# Reading a Minibinder Interface on a YbjN Domain-Containing Protein

The target is a YbjN domain-containing protein from Hahella, and the binder is a 63-residue minibinder built from three helices. Every structure here, and every gain, loss or tie, comes from calculation and not from an experiment; whether any of these designs really binds is unknown.

Target sequence: MPHIQFINSDSLLKWLKDLEVDHYLCGQCQGVHIADLQSQEGVLESRVFLEQECLIFTTEVELRASALLNLVAELPRLNGAYANIKTFADLADDGAPRVIMCDTLWVSAGVTKEQLGVFLRNALEAKQDILRECLDCGFIATADAGAPSAPMERALH

Starting binder: ESFMERVLFYLGRELPPEELKELAKNMEEQLERYERDGEGPFSPEDYEEIRAFVEYLKENYFN

## The starting pose

The binder lays helix 1 across a mostly greasy patch of the target. Its F3, M4, V7 and L11 rest against target V72, L69 and L68, while R6 leans on L91. Y10 touches L68 and P97 and hydrogen-bonds to the backbone of G95, in the target loop running from L91 to P97. L15, in the turn after helix 1, sits over A65 and S66. Helix 2 adds M27 against L69, and the loop before helix 3 places P41 and F42 near L69, V72 and A73.

## Helix 1 beside the G95 loop

What happens when Y10->T / P17->K / F62->L enter together, one replacement in helix 1, one at the start of helix 2 and one near the binder's end? Predicted binding is much weaker, and the starting design remains the template. T10 loses the steady contacts Y10 had with L68, P97 and G95, and the binder settles differently. Positions 17 and 62 touch nothing on the target before or after, so the contacts cannot say how the blame divides.

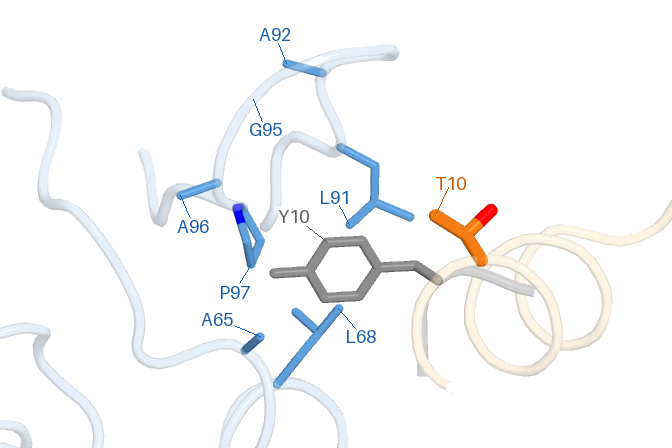
Close-up of Y10->T, with target residues A65, L68, L91, A92, G95, A96 and P97; the old side chain is gray, the new one orange and the target blue. Throughout, dashed lines are the polar contacts of just the one model drawn; the text follows the consensus of the predictions, so the two can differ.

Does N26->D, in the middle of helix 2, change the picture? The calculation sees almost no difference, so the template stays. N26 has no steady target contact, and D26 only grazes target N70, which plausibly gives the new charge little to act on.

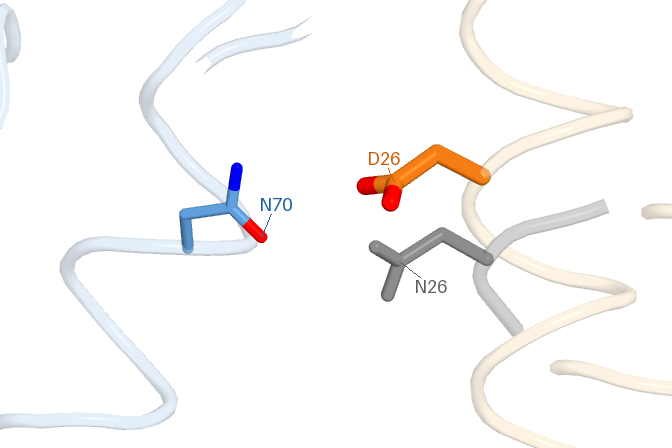
Close-up of N26->D near target residue N70.

And if Y10->T is made alone? Now it is favored by the calculation: predicted binding is stronger, and T10 joins the template. T10 keeps Y10's contacts with L68 and P97 but gives up the hydrogen bond to G95. Meanwhile binder R13 gains hydrogen bonds to the backbone of A92, D93 and G95. Perhaps the smaller threonine leaves the long arginine more room. The earlier loss, then, is not explained by Y10->T on its own.

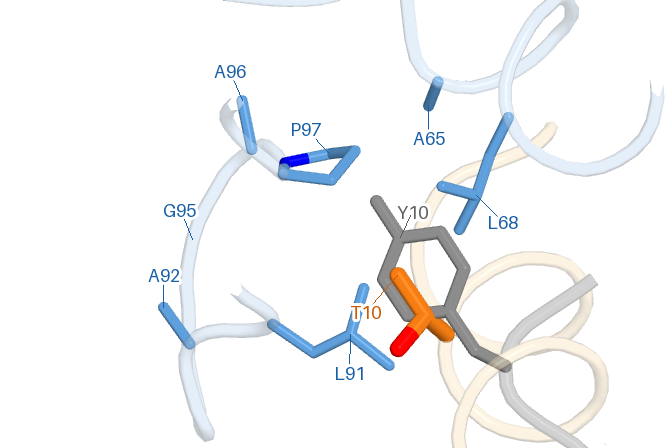
Close-up of Y10->T made alone, with target residues A65, L68, L91, A92, G95, A96 and P97.

With T10 in place, does N26->D behave differently? Predicted binding is again about level, and N26 is kept. This time D26 forms a salt bridge with target R154, but binder R6 loses a hydrogen bond to the backbone of L91. The two changes may roughly offset each other.

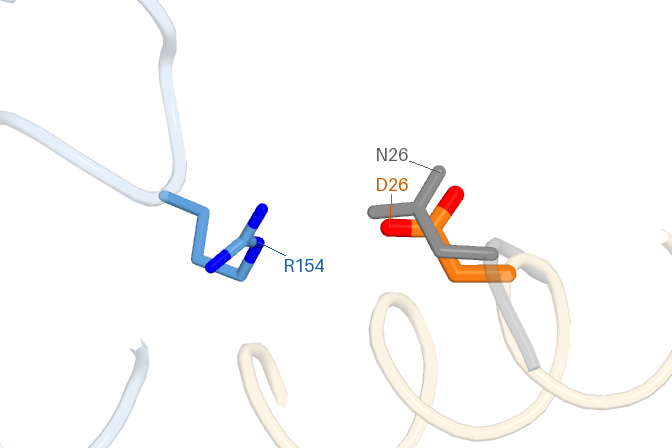
Close-up of N26->D near target residue R154.

## The two faces of helix 1

How does the template take E14->L / M27->A / D46->A, spread over all three helices? Predicted binding is much weaker, and the trio is dropped. In the template, E14 lies against A65 and M27 against L69, while D46 touches nothing. The model of the new version is too uncertain to read its contacts. Alanine's short side chain would offer L69 less greasy surface than methionine, which may contribute, but the round cannot separate the three.

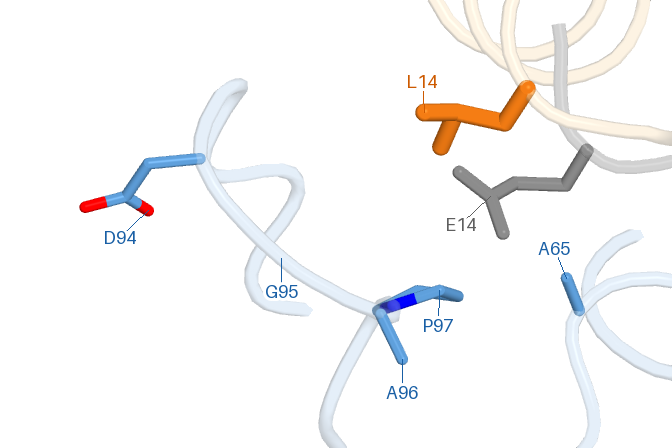
Close-up of E14->L, with target residues A65, D94, G95, A96 and P97.

Would larger aromatics serve helix 1 better, as in F3->W / V7->W / E14->L? This set is strongly disfavored by the calculation, so the template is unchanged. F3 normally meets V72 and L91, V7 meets L68, and E14 meets A65. Again the new pose is not trustworthy enough to interpret. Tryptophan's bulk may be hard to fit here, especially in place of a small valine, though E14->L is also present.

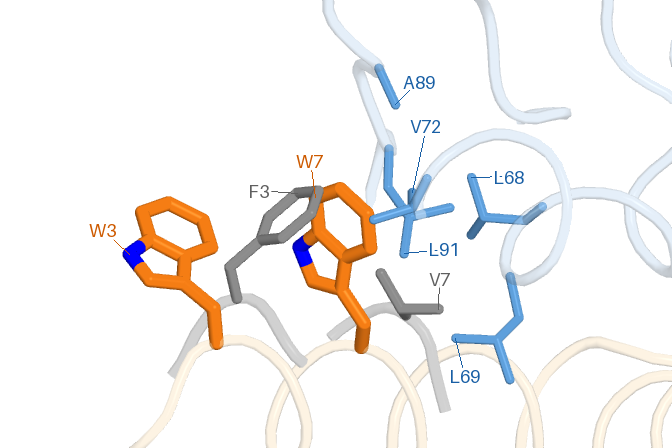
Close-up of F3->W and V7->W, with target residues L68, L69, V72, A89 and L91.

What about R13->F / E14->K / P41->E, two neighbors in helix 1 and one loop residue? Predicted binding is far weaker, and none of the three is adopted. The template's R13 hydrogen-bonds to the backbone of A92, D93 and G95; E14 rests on A65 and P41 on A73. No dependable pose shows what replaces them. Phenylalanine's side chain cannot make hydrogen bonds like arginine's, a likely part of the cost, but not one this round isolates.

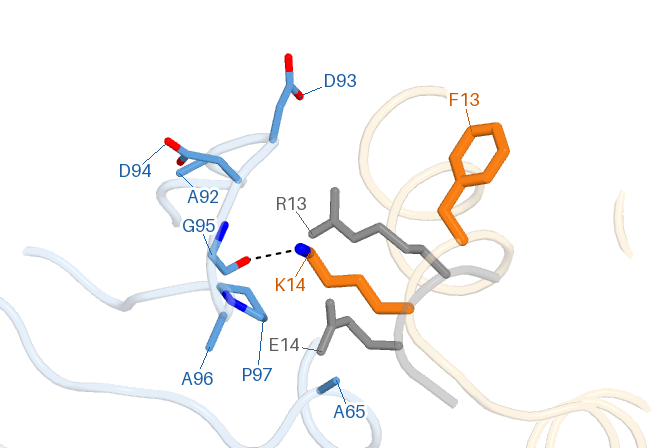
Close-up of R13->F and E14->K, with target residues A65, A92, D93, D94, G95, A96 and P97.

## Helix 2 and the loop before helix 3

Does E29->G matter, on helix 2? Hardly: predicted binding is practically the same, and E29 stays. Neither side chain has a steady contact with the target, which fits the flat result.

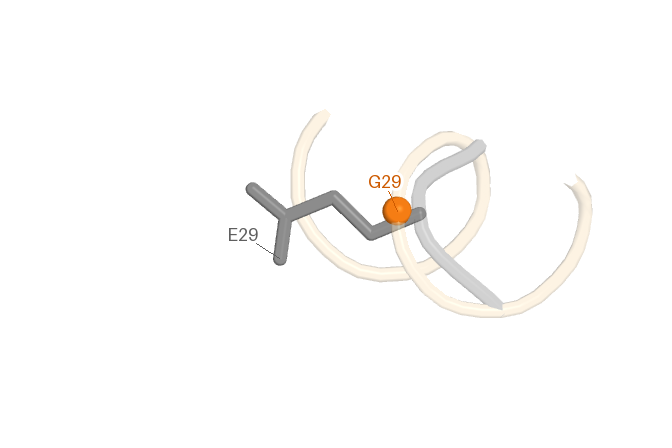
Close-up of E29->G, with no target residue near enough to be drawn.

What if helix 2 takes L23->V / Q30->Y while the loop takes P41->F? Predicted binding is stronger, and all three become part of the template. The pose moves. V23 now meets S66, and Y30, where Q30 had touched nothing, covers L69, N70 and A73 and hydrogen-bonds to N70. F41 stays on A73 as P41 did, and N26 gains its own hydrogen bond to N70. Tyrosine, both aromatic and polar, plausibly suits this mixed patch, although the replacements arrive together.

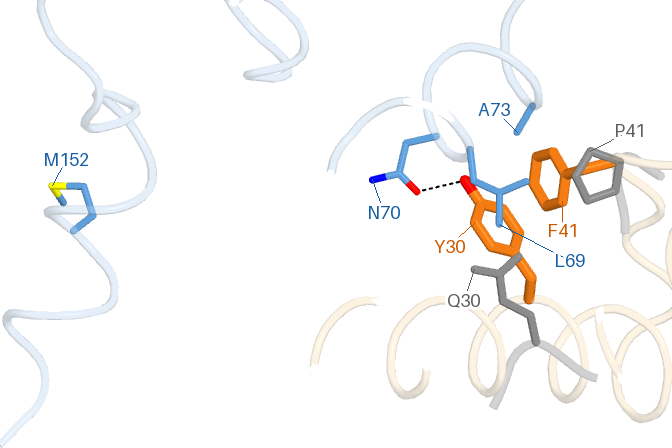
Close-up of Q30->Y and P41->F, with target residues L69, N70, A73 and M152.

Can E14->M, back on helix 1, build on that? It is heavily disfavored by the calculation, so E14 remains. Curiously, M14 touches more than E14 did, reaching G95, A96 and P97 as well as A65, and L11 gains L69. But N26 and Y30 both lose their hydrogen bonds to N70, and Y30 leaves L69. The extra greasy contact may not repay those polar losses.

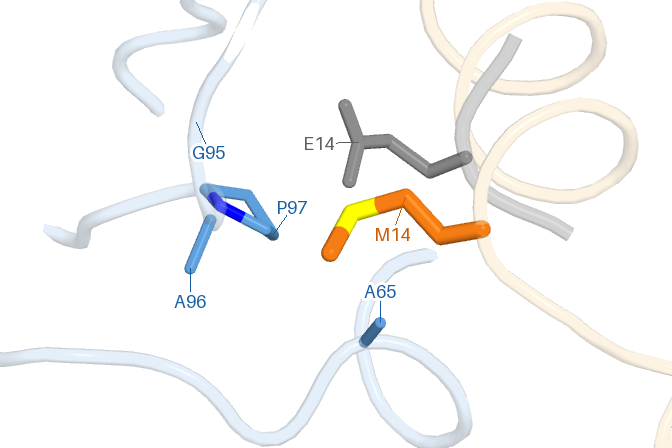
Close-up of E14->M, with target residues A65, G95, A96 and P97.

Is the aromatic in the loop needed, or does F41->P do as well? Predicted binding barely moves, and the template keeps F41. Either side chain rests on A73. With P41, E29 and R33 gain salt bridges to R154 and E153, while Y30 leaves N70. Since both residues are hydrophobic and meet the same alanine, a near tie is reasonable. It also suggests that F41 is not the main source of the gain that came with V23 and Y30.

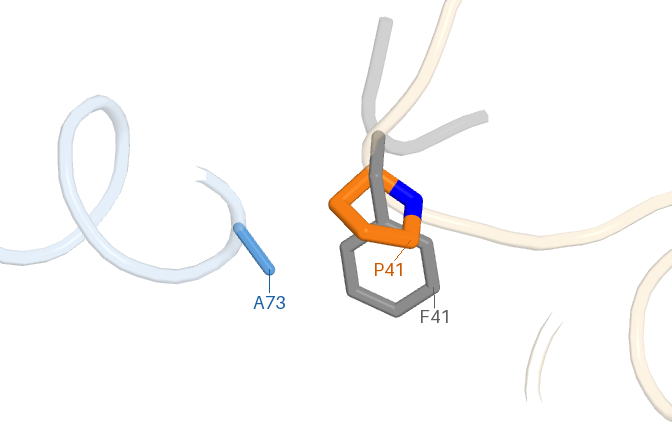
Close-up of F41->P beside target residue A73.

## The first turn and the N70 patch

What do L15->A / N26->Q / E55->K do, in the first turn, helix 2 and helix 3? The calculation favors them: predicted binding is stronger, and the template takes on all three. A15 still touches A65 and S66 despite its smaller size. Q26 keeps the hydrogen bond to N70 and adds one to the backbone of P148, perhaps because glutamine is longer. Position 55 touches nothing either way. As the pose moves, V7 gains V72, T10 gains L91 and E14 gains A96, while F42 leaves V72. No single replacement can claim the improvement.

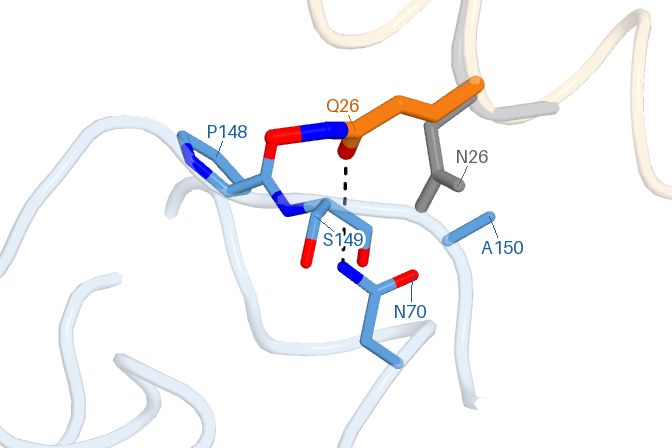
Close-up of N26->Q, the old binder laid onto the new pose, with target residues N70, P148, S149 and A150.

Does a greasier surface help, with E14->V / Y30->F / R33->Y? Predicted binding is weaker, and the template stands. E14 had hydrogen-bonded to the backbone of G95 and touched A96 and P97; V14 keeps P97 and meets A65. F30 covers L69, N70, A73, P151 and M152 but lacks Y30's hydrogen bond to N70. Y33 exchanges E153 for M152. Q26 also loses N70, and A15 loses A65 and S66. Lost polar bonds plausibly outweigh the added hydrophobic contact.

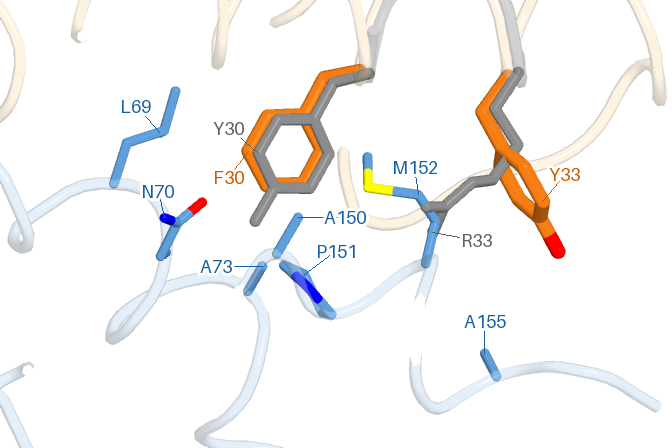
Close-up of Y30->F and R33->Y, with target residues L69, N70, A73, A150, P151, M152 and A155.

How about L11->A / V23->E / Q26->E, one on helix 1 and two on helix 2? Predicted binding falls sharply, and the template is retained. A11 keeps L68 but not S66. E23 still meets S66. E26 holds N70 but loses the backbone of P148, and R13 loses its hydrogen bond to G95. Two added negative charges and a trimmed leucine may all cost something; their shares are unknown.

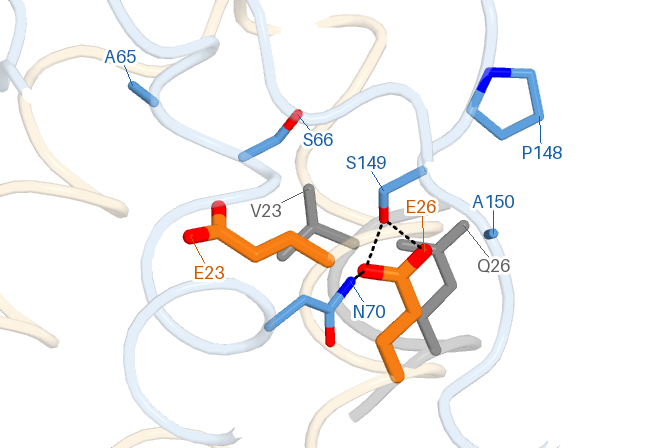
Close-up of V23->E and Q26->E, with target residues A65, S66, N70, P148, S149 and A150.

## The charged edges

Can E19->I, at the start of helix 2, swap charge for grease? Predicted binding is weaker, so E19 is kept. E19 makes a salt bridge with target R64 and a hydrogen bond to S66; I19 only rests on S66. New contacts from E22 to P148, F42 to V72 and Q26 to the backbone of S149 do not make up the difference. Isoleucine has no charge to pair with R64, the likeliest reason.

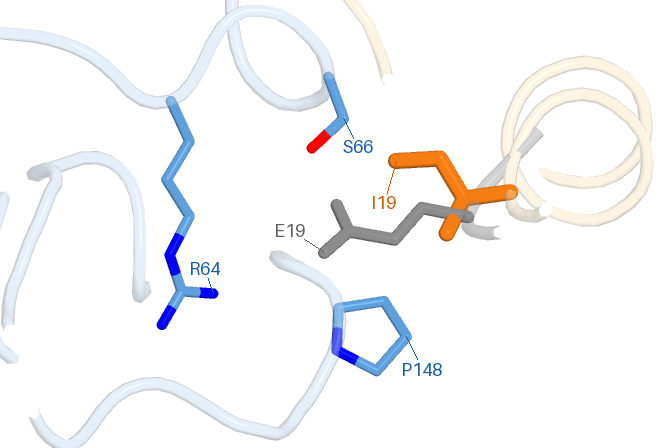
Close-up of E19->I, with target residues R64, S66 and P148.

And E14->K / Y30->K / F41->Y, across helix 1, helix 2 and the loop? Predicted binding is much weaker, and the template is unchanged. K14 still hydrogen-bonds to the backbone of the G95 loop, now at A92 and G95. K30, however, merely brushes N70 and P151, and Y41 loses A73 and L156. F3 and T10 also leave L91. Replacing aromatic Y30 with a charged chain is a plausible part of the cost.

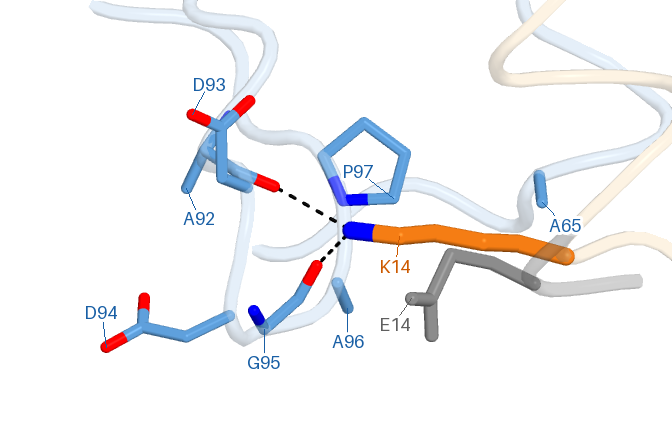
Close-up of E14->K, with target residues A65, A92, D93, D94, G95, A96 and P97.

## The best design overall

The best design is the template carrying T10, A15, V23, Q26, Y30, F41 and K55. Its predicted binding is far stronger than the starting design's.

Best binder: ESFMERVLFTLGREAPPEELKEVAKQMEEYLERYERDGEGFFSPEDYEEIRAFVKYLKENYFN

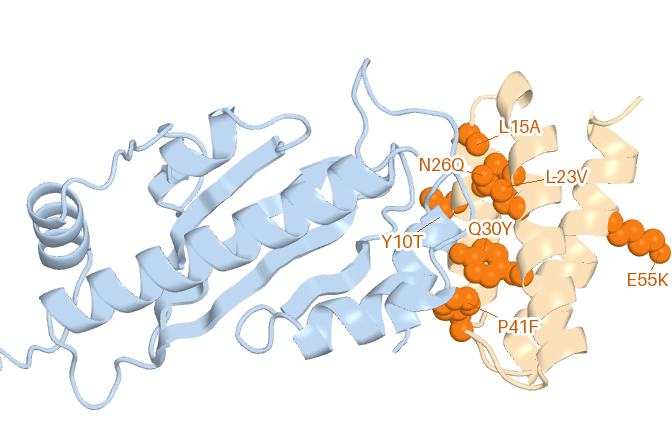
The whole complex, target pale blue and binder pale orange, with side chains that differ from the start shown as orange spheres.

## What this target wants from a binder

The predictions favor a hydrophobic strip on helix 1: F3, M4, V7 and L11 against L68, L69 and V72, with M27 helping from helix 2. Moderate size seems to suit it, since the round with tryptophan at 3 and 7 fares badly, though not in isolation.

Beside the G95 loop, the clearest lesson is a small T10 next to a long, hydrogen-bonding R13. Glutamate is the safest choice at 14: leucine, methionine, valine and lysine all accompany weaker predictions, but only methionine is tested alone. At 19, an acid facing R64 is favored over isoleucine in a direct comparison.

Around N70, a side chain that is both aromatic and polar looks best at 30, and a neutral, hydrogen-bonding one at 26. Both preferences rest on grouped replacements. At 41, proline and phenylalanine are nearly interchangeable over A73, while the sets containing glutamate or tyrosine there do poorly.

Avoid trading polar partners for grease merely to add contact, and avoid assuming that residues far from the target are free to change. E29->G is harmless in the calculation, but the round pairing Y10->T with P17->K and F62->L is not, even though Y10->T alone is favorable.